A lone tyrosine sits among the leucines, isoleucines and scattered charges of a largely helical site on our target, an HD-GYP domain-containing protein from Deinococcus sp. 14RED07.

The target sequence, which may be one domain of the protein: SGGQSPVVVLAAEIALTHHERWDGQGYPQGLMGQEIPISGRIAAVADVLDALTSERPYKRAWMLPDALTEIHAQAGKQFDPQVVETLDHYLSRSCFEAGPRTISTDREKLG

The starting design, a three-helix minibinder of 79 residues: MSAEVLEFLIPNIFHLIGIRRFAKYPPESYEEMMRALDRNEEEVKKLIKDEEIRRMMLETIREMKELVRKIYEAYLRRQ

In silico complex, binder last:
Amino acid sequence: SGGQSPVVVLAAEIALTHHERWDGQGYPQGLMGQEIPISGRIAAVADVLDALTSERPYKRAWMLPDALTEIHAQAGKQFDPQVVETLDHYLSRSCFEAGPRTISTDREKLG
Amino acid sequence: MSAEVLEFLIPNIFHLIGIRRFAKYPPESYEEMMRALDRNEEEVKKLIKDEEIRRMMLETIREMKELVRKIYEAYLRRQ
């Protein structure tokens, strides 16, 4: 945009909303369902997937299928079900990767 | 939101989350991040037919590449 770059605007929206939960039990505003901007709904999934699959000094990284199983278990609760369903689609496609090595892109694991 | 718009946003949001991690650990993921962004840029050119959406996606990817480059350059200056 003329006043702000698209990346900065997107990052700000994510920062404000990515801790909201689809079921309304999140924070800071307690937004529910579609009240959460779509960028926040996607970032919630991406942030958790990143956290689960990342190696940490006191936390073992999960294999991607195990992380996805957990994310699917939270569909309709923490996460927007449509985002979770579409994530499976995107992770199976060769043209859109989920980012650097923090998330396995092994298609054999995604089905 | 339409499925088409959602399919457009998901990879961009994932890349943005990945840039946050890149900011913490620049040397391990710089080449991988740039290759992923380059590939996504090329696929957007081929696959996204709507001119307005395609332009928006390409602008965003190019800005993410510039941000990654700036982060890496700053990392190198501190070494």
């Amino acid at each position: 945009s003329g006043g702000q770059s698209p990346v900065v605007v997107l990052a700000a929206e994510i920062a404000l909303t990515h801790h909201e939960r689809w079921d309304g039990q999140g924070y800071p505003q307690g937004l529910m369902g579609q009240e959460i901007p779509i960028s926040g709904r996607i970032a919630a999934v991406a942030d958790v997937l990143d956290a689960l699959t990342s190696e940490r000094p006191y936390k073992r990284a999960w294999m991607l299928p195990d992380a996805l199983t957990e994310i699917h278990a939270q569909a309709g609760k923490q996460f927007d079900p449509q985002v979770v369903e579409t994530l499976d689609h995107y992770l199976s496609r060769s043209c859109f990767e989920a980012g650097p090595r923090t998330i396995s892109t092994d298609r054999e694991k995604l089905g | 939101m339409s499925a088409e718009v959602l399919e457009f946003l998901i990879p961009n949001i994932f890349h943005l989350i990945g840039i946050r991690r890149f900011a913490k650990y620049p040397p391990e993921s710089y080449e991988e991040m740039m290759r992923a962004l380059d590939r996504n840029e090329e696929e957007v050119k081929k696959l996204i037919k709507d001119e307005e959406i395609r332009r928006m996606m390409l602008e965003t990817i190019r800005e993410m590449k510039e941000l990654v480059r700036k982060i890496y350059e700053a990392y190198l200056r501190r070494q």

Each round applies one or more mutations to the running best. All structures and binding effects here come from computation, not experiment.

## Round 1: G18->L

The starting design has no reliably placed pose, so its contacts are unknown. G18->L, which adds a branched hydrophobic side chain to helix 1, is computed to be unfavorable. The mutant has no settled pose either, leaving no contacts to explain why.

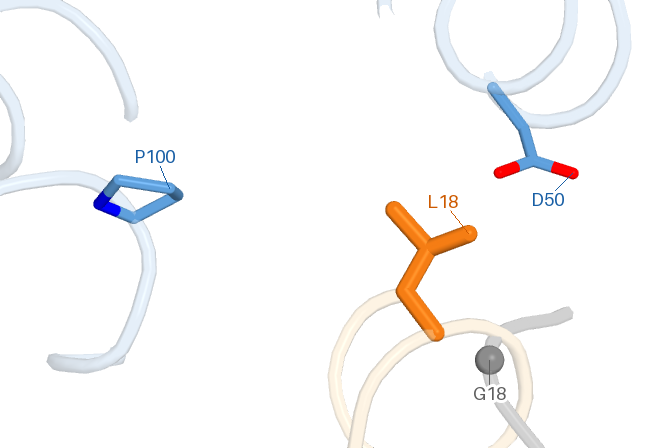
G18->L with target D50 and P100, showing the old residue in gray, the new side chain in orange and target residues in blue. These views use one predicted model apiece and draw its polar contacts as dashes; the discussion ignores those that don't recur across predictions.

## Round 2: L6->Y

L6->Y trades a helix 1 leucine for a larger aromatic residue. The design is predicted to bind worse. Its placement remains uncertain, so the loss can't be traced to a contact.

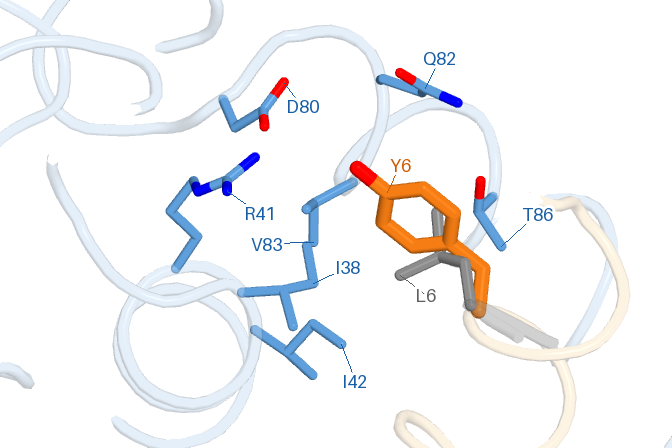
L6->Y with target I38, I42, Q82 and T86.

## Round 3: E7->G

E7->G removes an acidic side chain from helix 1. This is expected to reduce affinity. Glycine may loosen the helix, though there is still no dependable pose to interpret.

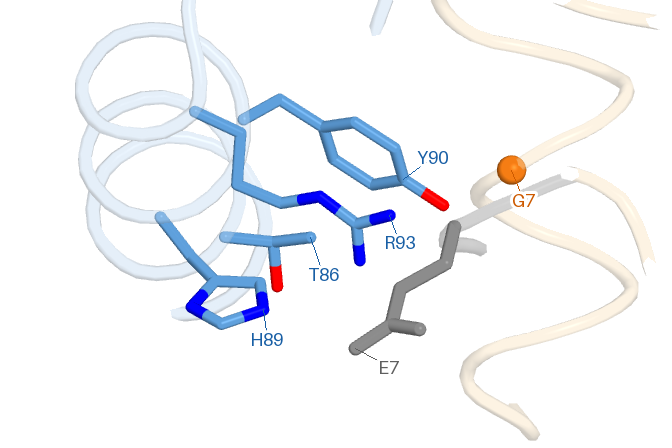
E7->G with target T86, Y90 and R93.

## Round 4: G18->Y + N40->I

This pair adds an aromatic ring to helix 1 and replaces an amide on helix 2 with a hydrophobic branch. It is computed to be unfavorable. No clear pose emerges, the two effects can't be separated, and the starting design remains the running best.

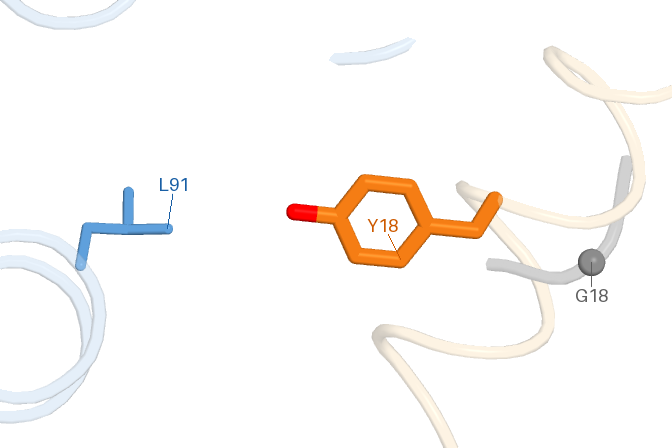
G18->Y with target L91, the old binder laid onto the new pose.

## Round 5: E4->V + F8->M + P11->V + S29->G

Three of these mutations fall in helix 1 and the fourth in a loop, all at positions without known contacts. The modelled interface improves greatly, and all four are carried forward.

The binder now has a defined pose, with M8 and V11 resting against target Y90, while its V4 and G29 make no lasting contact. Proline disrupts a helix's backbone hydrogen bonds, so replacing P11 plausibly steadies helix 1 while offering a nonpolar surface to the tyrosine ring. No single mutation can take the credit, however.

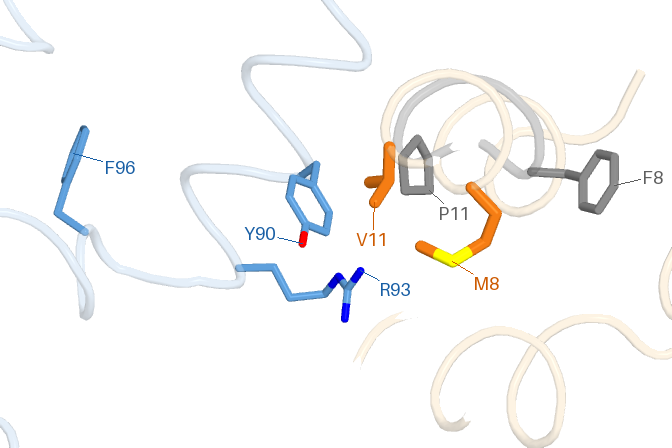
P11->V and F8->M with target Y90, R93 and F96.

## Round 6: F14->L

F14->L shrinks a helix 1 side chain that lies against target I42, A46, L49 and L87. The mutant is predicted to bind better and becomes the running best.

Of those partners, L14 keeps only target A46, but other binder residues gain: L6 meets target I42, I13 meets target I14, and I17 meets target A46. The ring may have been propping the helix away from the surface, whereas leucine lets it settle along its length.

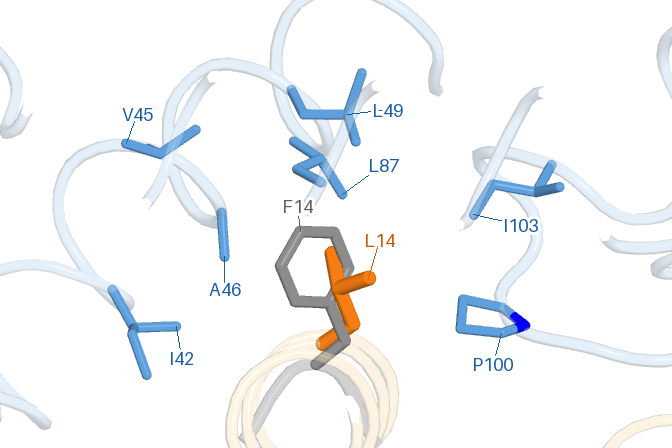
F14->L with target I42, A46, L49 and L87.

## Round 7: G18->L + T60->I

The binder's G18 has no stable contact, and T60, on helix 3, only grazes target P6, V7 and L10. With both made hydrophobic, the modelled interface deteriorates, and the pair is dropped.

I60 sits against target P6, while L18 brushes target D50 and A98. A greasy side chain beside an aspartate could be costly, but this round alone can't assign the loss.

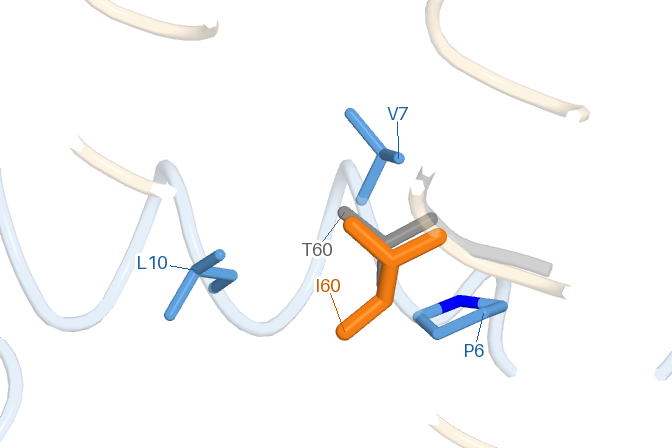
T60->I with target P6, V7 and L10.

## Round 8: T60->I

Now T60->I comes alone, replacing the threonine that skims target P6, V7 and L10. Predicted binding is about the same, so threonine stays.

I60 only just reaches target P6 and V7, probably burying too little surface to matter. That points to G18->L as the likely liability in round 7.

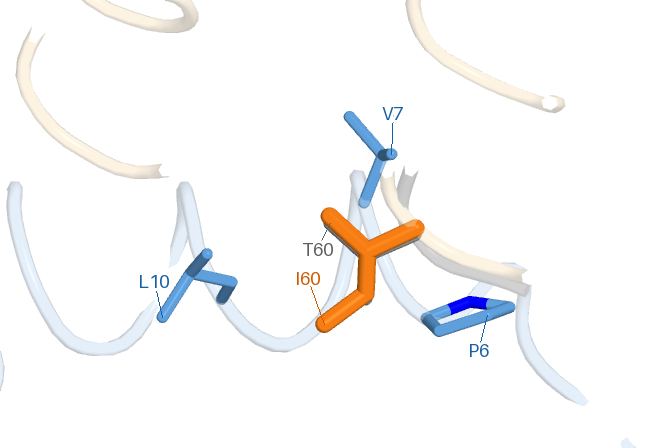
T60->I beside target P6, V7 and L10.

## Round 9: E7->K + V11->T + L14->F + A36->G

On helix 1, E7 lies against target T86 and Y90, V11 against target Y90, and L14 against target A46. The binder's A36, on helix 2, has no regular partner. The combination is expected to reduce affinity sharply and is discarded.

The defined pose is lost. Reversing a charge, putting a hydroxyl against the tyrosine and weakening helix 2 could each contribute, as could restoring the phenylalanine that leucine outperformed in round 6.

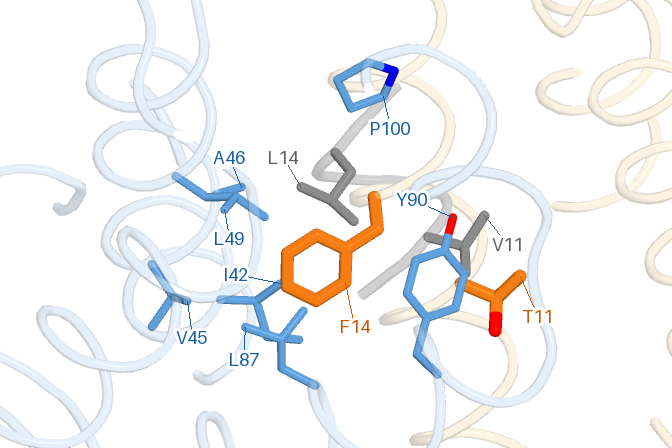
L14->F and V11->T with target A46, L49, L87 and Y90.

## Round 10: M56->R + T60->I

Both positions are on helix 3, where M56 has no persistent contact and T60 lightly touches target P6, V7 and L10. The modelled interface is essentially no better or worse, and the running best stands.

R56 finds no partner, while I60 settles against target P6 and L10. Closer packing at this apparently peripheral spot seems to buy little.

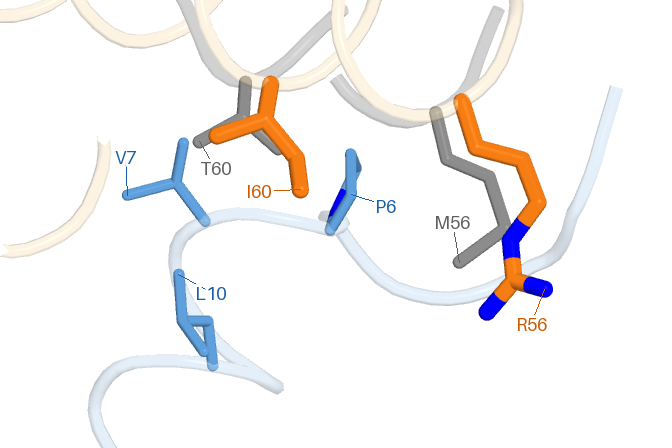
T60->I and M56->R with target P6, V7 and L10.

## Round 11: L6->A + E7->T + E32->M + E59->K

The binder's L6 nestles among target I38, I42, Q82 and T86, and its E7 meets target T86 and Y90. E32 on helix 2 has no firm contact, and E59 on helix 3 grazes target P6. This design is predicted to bind far worse and is set aside.

It can no longer be placed reliably. Shortening two neighboring interface side chains probably strips packing from helix 1, though the other two mutations may also matter.

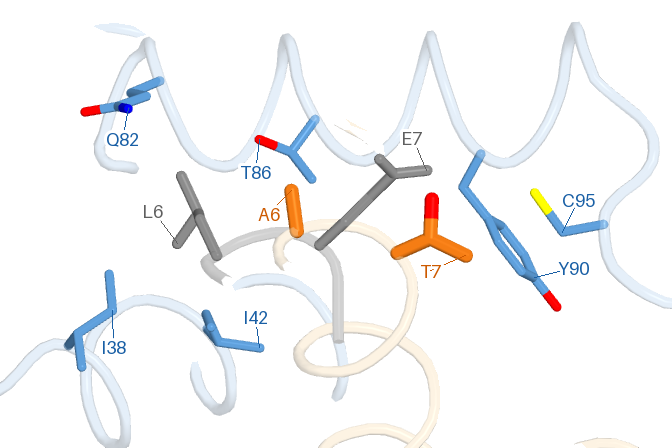
L6->A and E7->T with target I38, I42, T86 and Y90.

## Round 12: L6->I + L9->I

Two helix 1 leucines become their isomer. L6 contacts target I38, I42, Q82 and T86, and L9 shares the two isoleucines. The swap is computed to be strongly unfavorable, so both leucines stay.

No convincing pose survives. Isoleucine branches closer to the backbone, which changes its reach and suits a helix less well. At one or both positions, shape seems to matter beyond hydrophobicity.

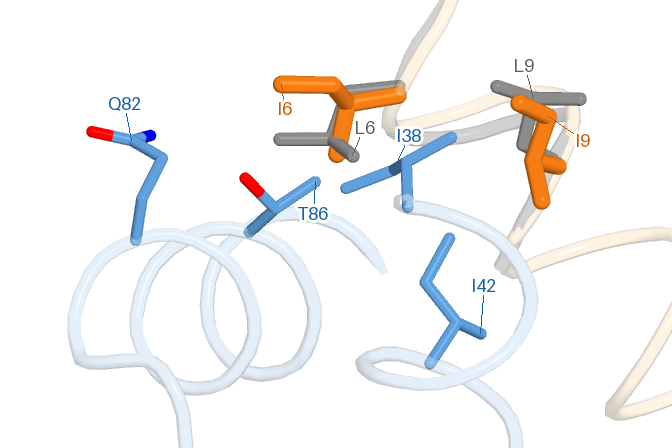
L6->I and L9->I with target I38, I42, Q82 and T86.

## Round 13: P27->G + N40->Q

Neither P27, in a binder loop, nor N40, on helix 2, holds a contact with the target. Changing them together is expected to enhance affinity, giving a new running best.

The new residues make no steady contact either. Elsewhere, binder V11 and H15 now press against target F96, and binder E32 comes near the like-charged target E97. A more flexible loop or a more helix-friendly glutamine might let the binder settle toward the phenylalanine, but the effect looks indirect and can't be pinned on either mutation.

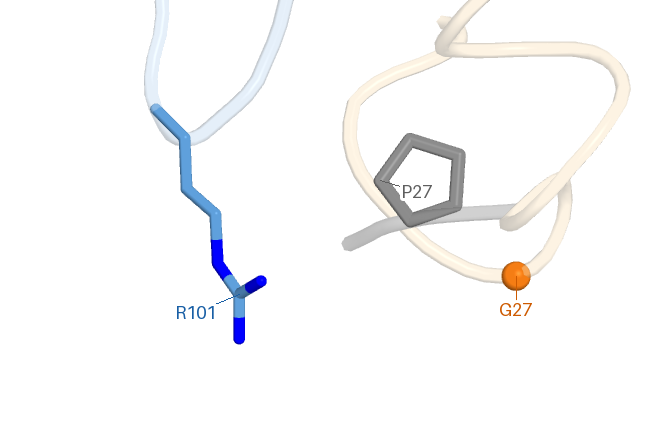
P27->G with target R101.

## Round 14: M8->Q + L67->I

In the running best, M8 no longer has a consistent contact, and L67 on helix 3 just reaches target V7. With these mutations the modelled interface deteriorates, and neither is kept.

I67 leans on target V7 and the pose shifts. Binder I10 gains target L87, but binder L9 loses target I42, and binder V11 and L14 both lose target F96. The new contacts apparently fail to repay the packing lost along helix 1.

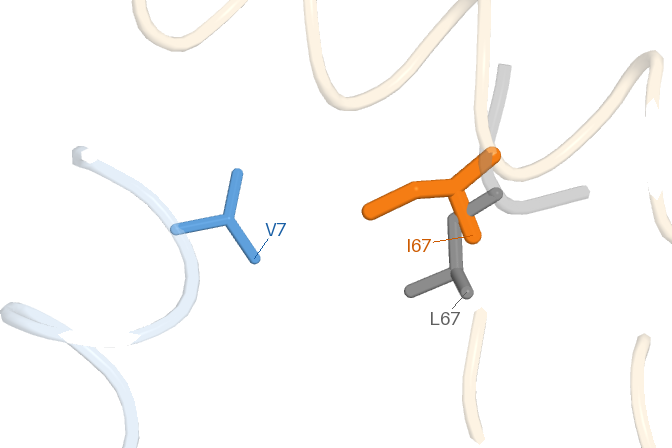
L67->I with target V7.

## Round 15: I10->R + I17->L + E28->M + E63->Y

Binder I10 fits against target I42, V83 and T86, and binder I17 against target A46, D47 and D50. The loop residue E28 brushes target P100. On helix 3, E63 lies along target S5, P6 and V7, hydrogen bonding to the serine and to the valine's backbone. Predicted binding is much worse, and the set is rejected.

The pose becomes uncertain. Likely causes include forcing arginine's charge into a mostly nonpolar patch and removing the glutamate's hydrogen bonds, though neither is tested alone.

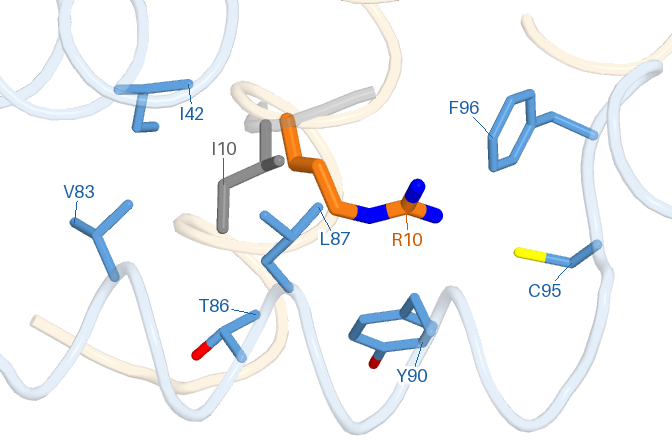
I10->R with target I42, V83, T86 and L87.

## Round 16: L6->H + L14->W + E32->W + T60->W

Binder L6 now touches target I38, Q82 and T86, and L14 touches target A46 and F96. Binder E32 is near target E97, while T60 skims target P6, V7 and L10. The four ring-bearing replacements are computed to be highly unfavorable, and none is retained.

There is no trustworthy pose to inspect. Tryptophan may be too bulky at position 14, where even phenylalanine trails leucine, and histidine may be too polar or poorly shaped for position 6.

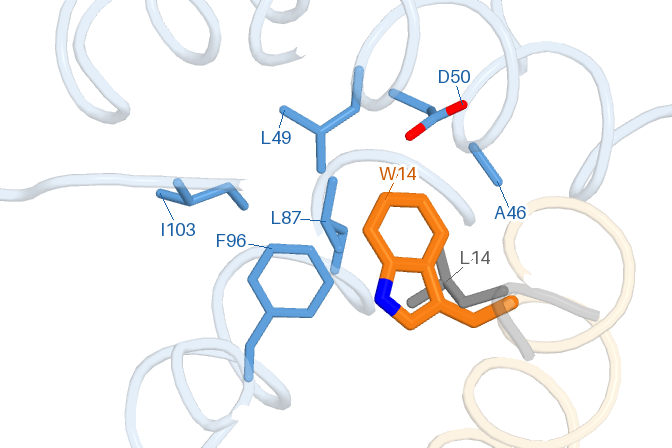
L14->W with target A46, L49, L87 and F96.

## Round 17: G18->L

G18->L returns in a background where the glycine faintly touches target A98. It is expected to reduce affinity, and glycine stays.

L18 merely grazes target D50. Binder V11 loses target F96, and binder E32 moves away from target E97, a relief from repulsion that evidently doesn't compensate. Every design with a larger residue at position 18 has fallen behind, suggesting that bulk here disturbs how helix 1 sits.

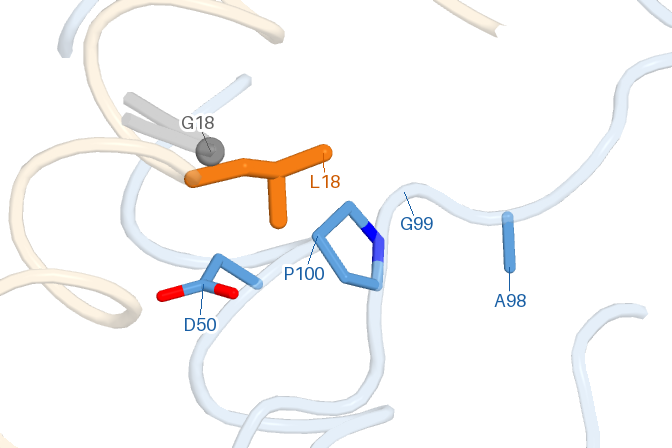
G18->L with target D50, A98, G99 and P100.

## What this target wants

The overall best is the round 13 design, carrying E4->V + F8->M + P11->V + F14->L + P27->G + S29->G + N40->Q. It has a confidently modelled interface and is predicted to bind far better than the start.

Its sequence: MSAVVLEMLIVNILHLIGIRRFAKYPGEGYEEMMRALDRQEEEVKKLIKDEEIRRMMLETIREMKELVRKIYEAYLRRQ

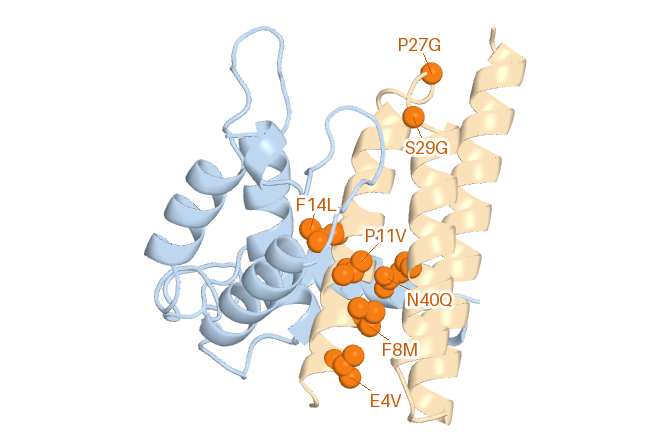
The final complex, with the target in pale blue, the binder in pale orange and side chains that differ from the start as orange spheres.

The predictions favor a helix 1 with a broad aliphatic face. Binder L6, L9, I10 and I13 cover the patch around target I38, I42 and T86, and binder L16 reaches target L10. Binder V11, L14 and H15 gather around target F96, with the valine also meeting target Y90. Leucine is preferred over phenylalanine at position 14, and no design that replaces L6 comes out ahead.

Polar partners border this face in the model. Binder E7, R20 and R21 form salt bridges with target R93, D47 and D50, respectively, and binder E63 hydrogen bonds to target S5 and the backbone of target V7. These look worth keeping, although their individual contributions to this interface are untested.

The predictions argue against bulk at binder positions 14 and 18. Less directly, since the mutations came in groups, they discourage proline at 11, charge at 10 and isoleucines at 6 and 9 together. Isoleucine at 60 gains nothing. Overall, they favor changes that appear to let the whole of helix 1 settle against the target, even when the mutated residues lie outside the interface.